Mutating a minibinder against a Chitinophaga ParB/Sulfiredoxin domain-containing protein

The target is a ParB/Sulfiredoxin domain-containing protein from Chitinophaga, possibly a single domain of it.

Target sequence: MEFEKADNTIHDDLIVKYTGKSIEELKSIIPKWAWGRNKSKLLDISQSVKEGRYAVKLVAPLSLMKLADFYEVDCSSLFTGEKLNDFRIARILDRWENKQFVDPPSINLSNNRKQIVFQDGRHRAKISFLLEYKEIPLAIDIDDLQEIVVLFKLAGTII

Starting binder sequence: MEIYTFKFRGVPFELYVPDNKNEKASLDIYMEDGQPMGLSAALKDDAERVKYLEDLVEELRKEGFKLDLADFLRGYRKSGPHSSSYNFYVYKLD

Modelled complex:
């Protein structure tokens, strides 16, 4: 196992790069989702998508904010001063500025089926809400799709 | 906060260890280009993922980390196999 201690200044510099931008500069960053014409850019969920494990909907970020559990992710501001989560936000924004793609966020139901939860992508969804994106692709576990759409009333367009 | 990078059986990780040992560390899974991924992308079977994580704990112990396997697996179960981040208590021995 090639085990290395990383240089913290790289993480700090990336946070500073994005916290130093105005809201207008941040909103000018164009999100790049690995879906639609760019479905071939899927990395994490690529095989599960090929196996029919997800339905993908275009959803407004506010709908997701109202219905899903963001758990320990503080969505009150884009950068909260918590270093690890600020770095995760900055890393996503940096990927998009470098024209790299990210997978759609993925959701299912909690074990007791009373809560929509993320499989992954809480920070991607947080950015989308706070930077006021009109809609984002959302991957929904096919086993939970009908219940999420019908009972929880997650609005959106199948894509 | 101390940050460690490594690959275990071809899967890239970043380990974030807080200075305060009463705070949880985060083990994050990334592709080399920084794309987040869940362990389910690499291993489809849950028994295989659990075995993999048990072996990973032993490798972290060899690197001088003190951690509890039950706590580590609890963090994995709480986040789930699709999550790119698992949280648990750890500190590094000198």
């Amino acid at each position: 196992m090639e085990f290395e201690k990383a240089d913290n200044t790289i993480h700090d510099d990336l946070i500073v790069k994005y916290t130093g931008k105005s809201i207008e500069e941040l909103k000018s960053i164009i999100p790049k989702w690995a879906w639609g014409r760019n479905k071939s850019k899927l990395l994490d969920i690529s095989q599960s998508v090929k196996e029919g494990r997800y339905a993908v909907k275009l959803v407004a970020p506010l709908s997701l904010m109202k219905l899903a559990d963001f758990y320990e992710v503080d969505c009150s501001s884009l950068f909260t001063g918590e270093k690890l989560n600020d770095f995760r936000i900055a890393r996503i924004l940096d990927r998009w500025e470098n024209k790299q793609f990210v997978d759609p966020p993925s959701i299912n139901l909690s074990n007791n089926r009373k809560q929509i939860v993320f499989q992954d992508g809480r920070h991607r969804a947080k950015i989308s809400f706070l930077l006021e994106y009109k809609e984002i692709p959302l991957a929904i576990d096919i086993d939970d799709l009908q219940e999420i759409v019908v009972l929880f009333k997650l609005a959106g367009t199948i894509i | 906060m101390e940050i460690y990078t490594f690959k275990f059986r071809g899967v890239p990780f970043e380990l974030y260890v807080p200075d305060n040992k009463n705070e949880k560390a985060s083990l994050d899974i990334y592709m080399e280009d920084g794309q987040p991924m869940g362990l389910s992308a690499a291993l489809k079977d849950d028994a295989e993922r659990v075995k993999y994580l048990e072996d990973l704990v032993e490798e972290l112990r060899k690197e001088g980390f003190k951690l509890d396997l039950a706590d580590f697996l609890r963090g994995y179960r709480k986040s789930g196999p699709h999550s790119s981040s698992y949280n648990f208590y750890v500190y590094k021995l000198d």

All structures here are computed, so every effect on binding is a prediction and not a measurement.

1. In the binder's first two strands, Glu2 forms a salt bridge with the target's Lys5, and Tyr16 rests against the target's Leu84. Would you expect Glu2Tyr with Tyr16Ile to destabilise the complex? Result: Yes, it is predicted to be greatly destabilised. The mutant finds no reliable binding pose. Losing both a charge pair and an aromatic surface could explain this, but the two effects cannot be separated.

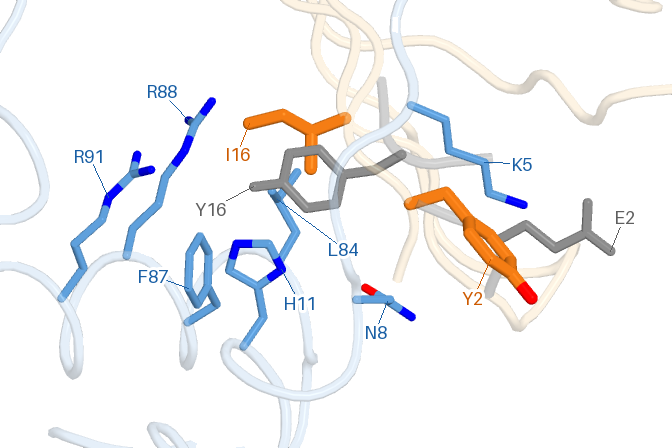
Glu2Tyr and Tyr16Ile near target Lys5, His11, Leu84 and Phe87, with old side chains gray, new ones orange and target residues blue. These views use one predicted model apiece and draw its polar contacts as dashes; the discussion ignores those that don't recur across predictions.

2. Binder Ile3 pairs its backbone with target Ala6 and touches target Asn8 and His11, while Ser83, in a binder loop, bonds to the backbone of target Gln119. What do Ile3Tyr and Ser83Gln do to binding? Result: Predicted binding becomes weaker. Tyr3 adds a contact with target Asp7, and Gln83 hydrogen-bonds to target Gln119 and Arg122. However, binder Ser84 loses both its hydrogen bonds to target Asp120, which may cost more than the additions repay.

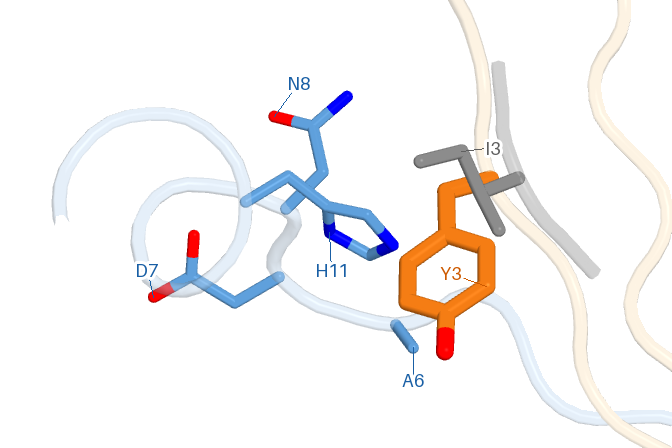
Ile3Tyr with target Ala6, Asp7, Asn8 and His11.

3. Thr5, in the binder's first strand, bonds backbone to backbone with target Glu4. Does Thr5Leu retain, exceed or fall short of the binding of the parent sequence, the best design so far? Result: It exceeds it in the prediction, and this mutant becomes the parent sequence. Leu5 keeps the backbone bond and adds packing against target Ala6 and Ile10, nonpolar residues that probably suit leucine better than the shorter, polar threonine. Binder Ile3 now also reaches target Ile10, and binder Tyr16 hydrogen-bonds to target His11, although a few contacts are lost elsewhere.

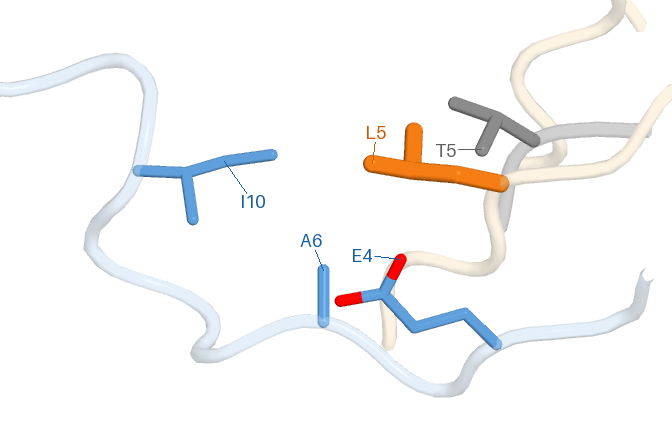
Thr5Leu with target Glu4, Ala6 and Ile10.

4. Binder Ile3 now lies against target Ala6, Asn8 and Ile10. If only mutants that improve binding are worth making, does Ile3Val qualify? Result: It doesn't; predicted binding drops sharply. Val3 keeps the backbone pairing and touches target His11, but no longer reaches Asn8 or Ile10. Binder Leu5 also loses target Ile10, and binder Lys7 loses its backbone bond to target Glu2. Removing a single carbon appears to loosen the fit along the strand.

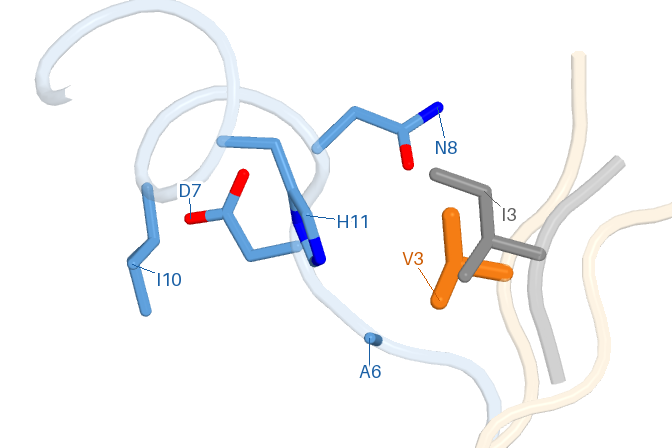
Ile3Val with target Ala6, Asn8, Ile10 and His11.

5. Binder Phe6, in the first strand, packs against target Met1 and Phe3, and Ala41, in a binder loop, sits against target Asp44. Do Phe6Tyr and Ala41Leu strengthen or weaken the complex? Result: They are predicted to weaken it severely. No dependable pose emerges, so there are no new contacts to inspect. A hydroxyl on a nonpolar patch or a bulky leucine beside an aspartate could each be at fault.

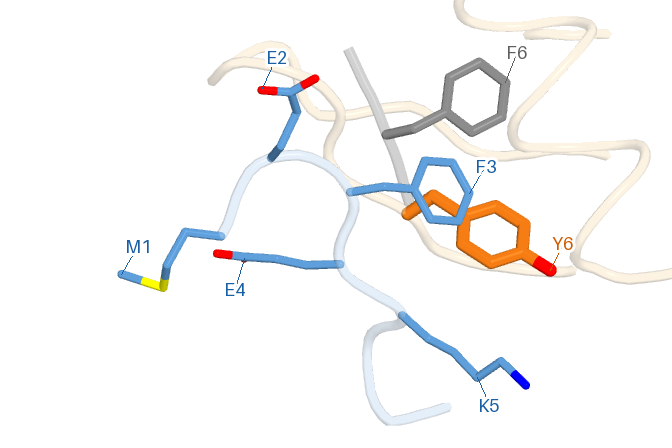
Phe6Tyr with target residues Met1 to Lys5.

6. The binder's Tyr4 lies against target Phe3 and Lys5, and its loop residue Met37 touches target Leu43. Might the mutant with Tyr4Asn and Met37Ile bind more poorly? Result: Yes, much poorer binding is expected. Asn4 makes no lasting contact, Ile37 only grazes target Asp44, and binder Glu2 loses its salt bridge to target Lys5. Asparagine probably cannot replace the ring's broad surface, though the loss of methionine's reach may matter too.

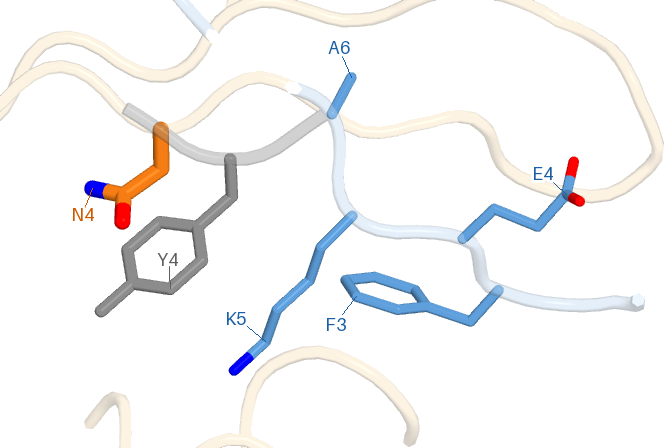
Tyr4Asn with target Phe3, Glu4, Lys5 and Ala6.

7. Binder Glu2 pairs with target Lys5, whereas Tyr86, in the binder's fourth strand, has no consistent contact with the target. Would you expect Glu2Asp with Tyr86Phe to destabilise the complex? Result: No, the complex is likely stabilised, and both mutations join the parent sequence. Asp2 touches target Lys5 without a salt bridge in this model, Phe86 stays off the interface, and binder Asp33 regains a salt bridge to target Arg95. These contacts do not readily explain the gain.

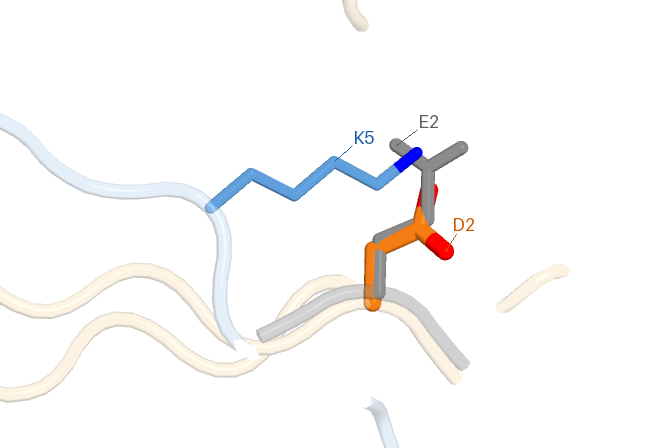
Glu2Asp with target Lys5.

8. Binder Tyr16 hydrogen-bonds to target His11 and packs against both that residue and target Leu84. What consequence does Tyr16Phe have for binding? Result: Modelled binding becomes weaker. Phe16 keeps target Leu84 and picks up Phe87, but loses His11, while binder Ile3 and Leu5 both slip off target Ile10. Since only a hydroxyl is removed, its hydrogen bond probably helps hold this region in place.

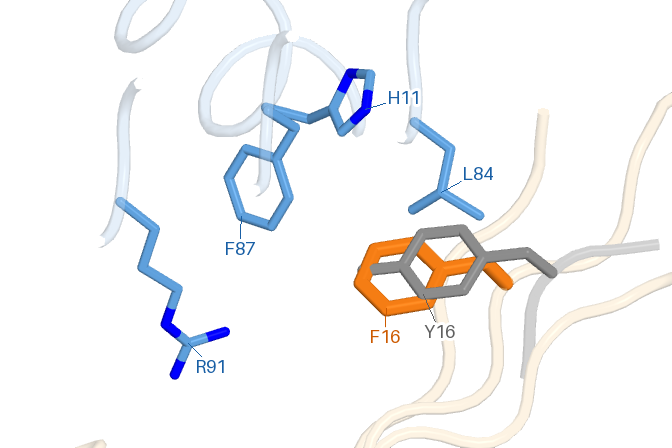
Tyr16Phe with target His11, Leu84, Phe87 and Arg91.

9. Binder Glu14, in the second strand, forms a salt bridge with target Arg91, and binder Ser84 makes two hydrogen bonds to target Asp120. Does the mutant with Glu14His and Ser84Gln match, exceed or fall short of the parent sequence? Result: Its predicted binding falls far short. His14 has no stable partner, and Gln84 merely brushes target Asp44, Gln119 and Asp120. Two polar anchors vanish together, probably because histidine lacks the negative charge and glutamine is too long to stand in for serine.

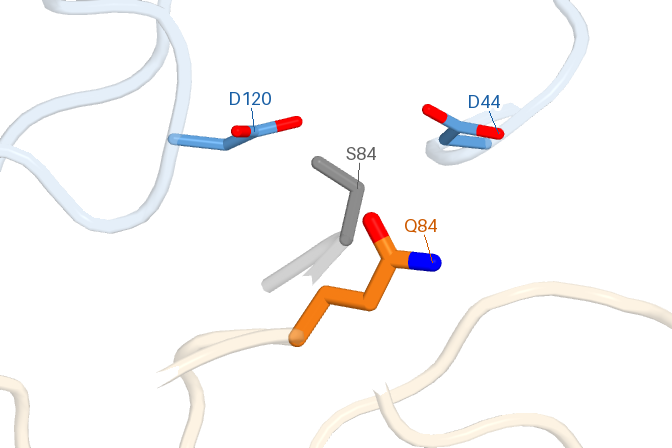
Ser84Gln with target Asp44 and Asp120.

10. Binder Phe6 covers target Met1 and Phe3, and Met31, in the binder's third strand, touches target Leu43. With room only for mutants that improve binding, does Phe6Leu with Met31Asp qualify? Result: It doesn't; computed binding goes down steeply. Leu6 keeps both partners, whereas Asp31 holds none, and the binder loses its packing on target Ile10. A carboxylate near target Leu43 and Asp44 is a plausible culprit, but this pair alone cannot establish that.

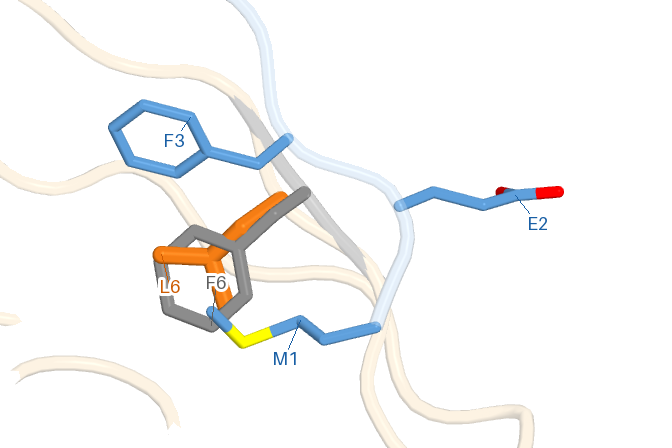
Phe6Leu with target Met1, Glu2 and Phe3, the parent binder overlaid on the mutant's pose.

11. Gly38, in a binder loop, makes only glancing contact with target Asp44. Does Gly38Arg strengthen or weaken the complex? Result: It weakens it greatly in the prediction. Arg38 gains a salt bridge to target Asp44 and hydrogen bonds to target Tyr54, Ser106 and Gln119. Yet the binder's first strand loses its packing on target Ile10 and its backbone bond to target Glu2. Accommodating a large side chain may shift the whole binder, so attractive local contacts can mislead.

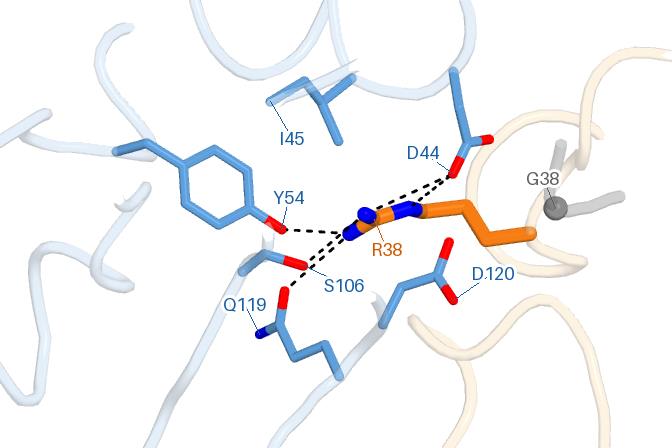
Gly38Arg with target Asp44, Tyr54, Ser106 and Gln119.

12. Binder Phe6 rests on target Met1 and Phe3, and binder Gly38 skims target Asp44. Might Phe6Lys with Gly38Phe be expected to bind more poorly? Result: Yes, far poorer binding is predicted. The mutant settles into no trustworthy pose. A charge on the nonpolar patch and a ring in place of glycine are both plausible causes.

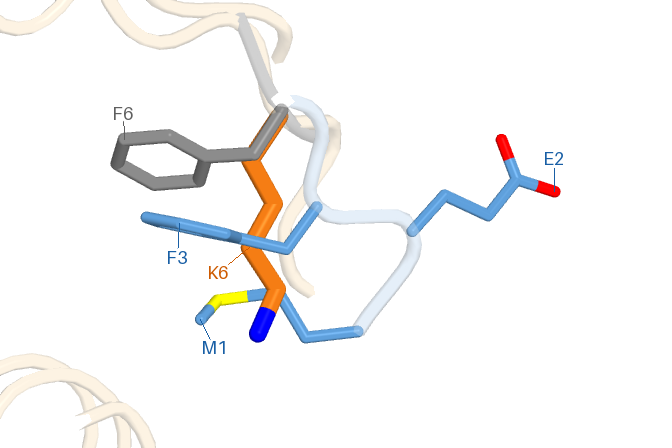
Phe6Lys with target Met1, Glu2 and Phe3, the mutant overlaid on the parent's pose.

13. Binder Phe6 contacts target Met1 and Phe3, while Ser85, in the binder's fourth strand, scarcely reaches target Arg88. Would you expect Phe6Leu with Ser85Glu to destabilise the complex? Result: No, it is predicted to be more stable, and both mutations enter the parent sequence. Leu6 preserves the nonpolar packing, and Glu85 forms salt bridges with target Arg88 and Arg122. Those charge pairs are the likeliest source of the gain, though neither mutation is tested alone. Leucine is evidently acceptable here, which casts more suspicion on Met31Asp in mutant 10.

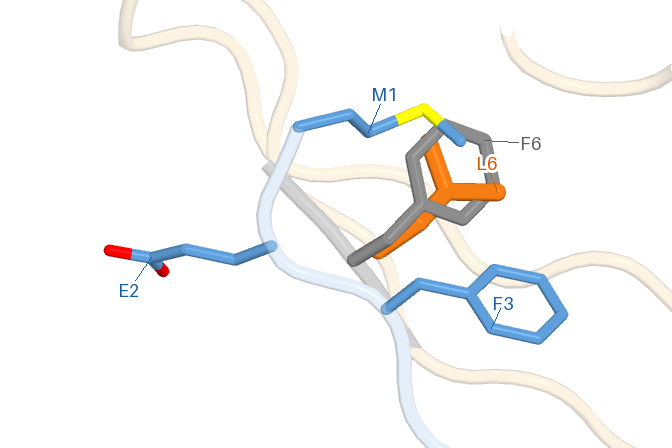
Phe6Leu with target Met1, Glu2 and Phe3.

14. Binder Lys7 lies against target Glu2 and pairs with its backbone, and Phe65, in a binder loop, packs against target Phe3. What happens to binding with Lys7Phe and Phe65Ser? Result: Predicted binding becomes much weaker, with no convincing pose. The pair removes a positive charge beside a target glutamate and a ring beside a target phenylalanine, and either loss might unsettle the interface.

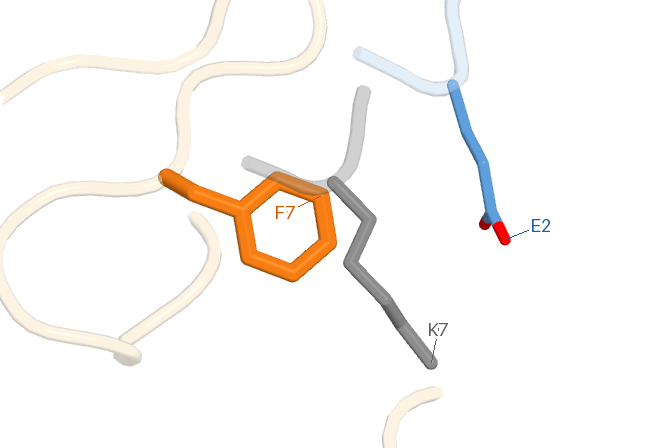
Lys7Phe with target Glu2, the mutant overlaid on the parent's pose.

15. Binder Gly38 still just grazes target Asp44. Does Gly38Tyr retain, exceed or fall short of the binding of the parent sequence? Result: It falls well short in the prediction. Tyr38 packs against target Asp44 and Ile45, but binder Ile3 leaves target Ile10, and binder Glu14 and Tyr16 lose their hydrogen bonds to target His11. Arginine, tyrosine and, within a pair, phenylalanine all fare badly here, suggesting that the loop needs glycine's small size or backbone freedom.

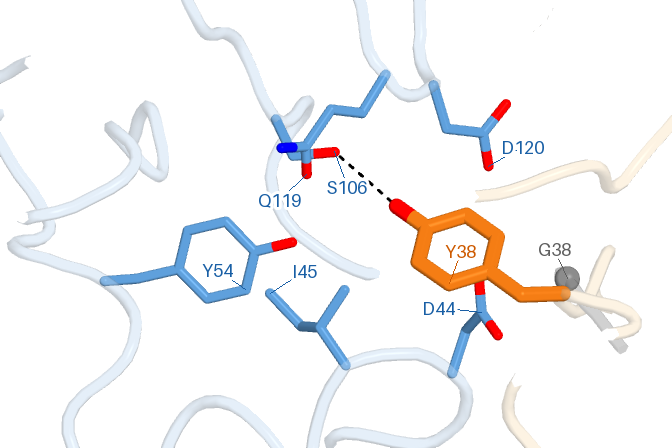
Gly38Tyr with target Asp44, Ile45, Tyr54 and Gln119.

16. In the binder's third strand, Tyr30 packs against target Arg91, and Met31 now has no persistent target contact. If a mutant must improve binding to be kept, does Tyr30Phe with Met31Ala qualify? Result: It qualifies; predicted binding goes up, and both mutations are kept. Phe30 stays against target Arg91, so the hydroxyl seems dispensable, and Ala31 lightly touches target Leu43 without bringing aspartate's charge. Binder Gln35 gains a hydrogen bond to the backbone of target Asp103. These small changes do not reveal which mutation helps.

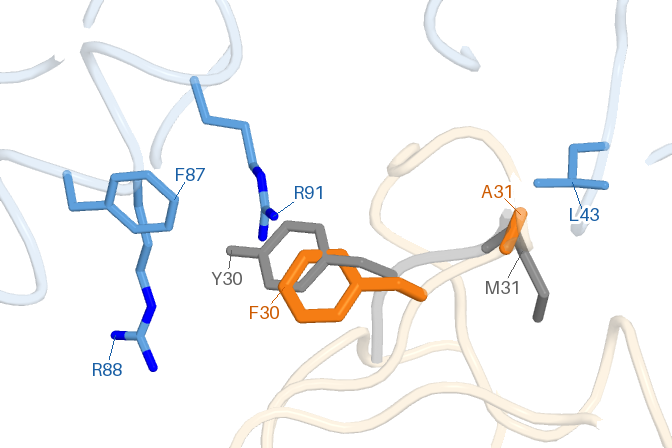
Tyr30Phe and Met31Ala with target Leu43, Phe87, Arg88 and Arg91.

Mutant 16 is the best design overall, with a confidently modelled interface and far better predicted binding than the start. It carries Glu2Asp, Thr5Leu, Phe6Leu, Tyr30Phe, Met31Ala, Ser85Glu and Tyr86Phe.

Final binder sequence: MDIYLLKFRGVPFELYVPDNKNEKASLDIFAEDGQPMGLSAALKDDAERVKYLEDLVEELRKEGFKLDLADFLRGYRKSGPHSSEFNFYVYKLD

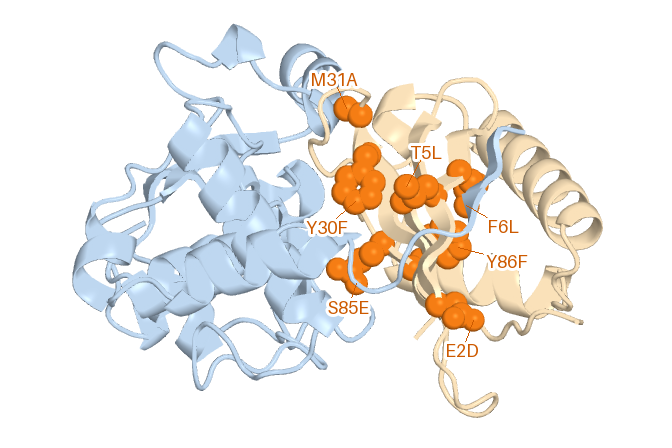
The final complex, with the target pale blue, the binder pale orange and the side chains that differ from the start as orange spheres.

What, then, does this target want? The predictions favor a binder strand that pairs with the backbone of target Glu2, Glu4 and Ala6. Along it, binder Ile3 and Leu5 cover target Ile10, Tyr4 lies against target Phe3 and Lys5, and leucine or phenylalanine at position 6 meets target Met1 and Phe3, with binder Phe65 alongside. The better designs also keep an acid at binder position 2, beside target Lys5, and Lys7 beside target Glu2.

Elsewhere, the predictions favor acids facing the target's arginines: binder Glu14 for Arg91, Asp28 and Glu85 for Arg88, and Asp33 for Arg95. They also favor binder Tyr16 with its hydroxyl for target His11, a ring at binder position 30 against target Arg91, and binder Ser84 bonded to target Asp120. They argue against bulk at binder position 38, shortening Ile3 and, less certainly, a charge at binder position 6 or 31. New contacts appear to be a poor bargain when they come at the expense of the first strand's fit or the bonds to target His11 and Asp120.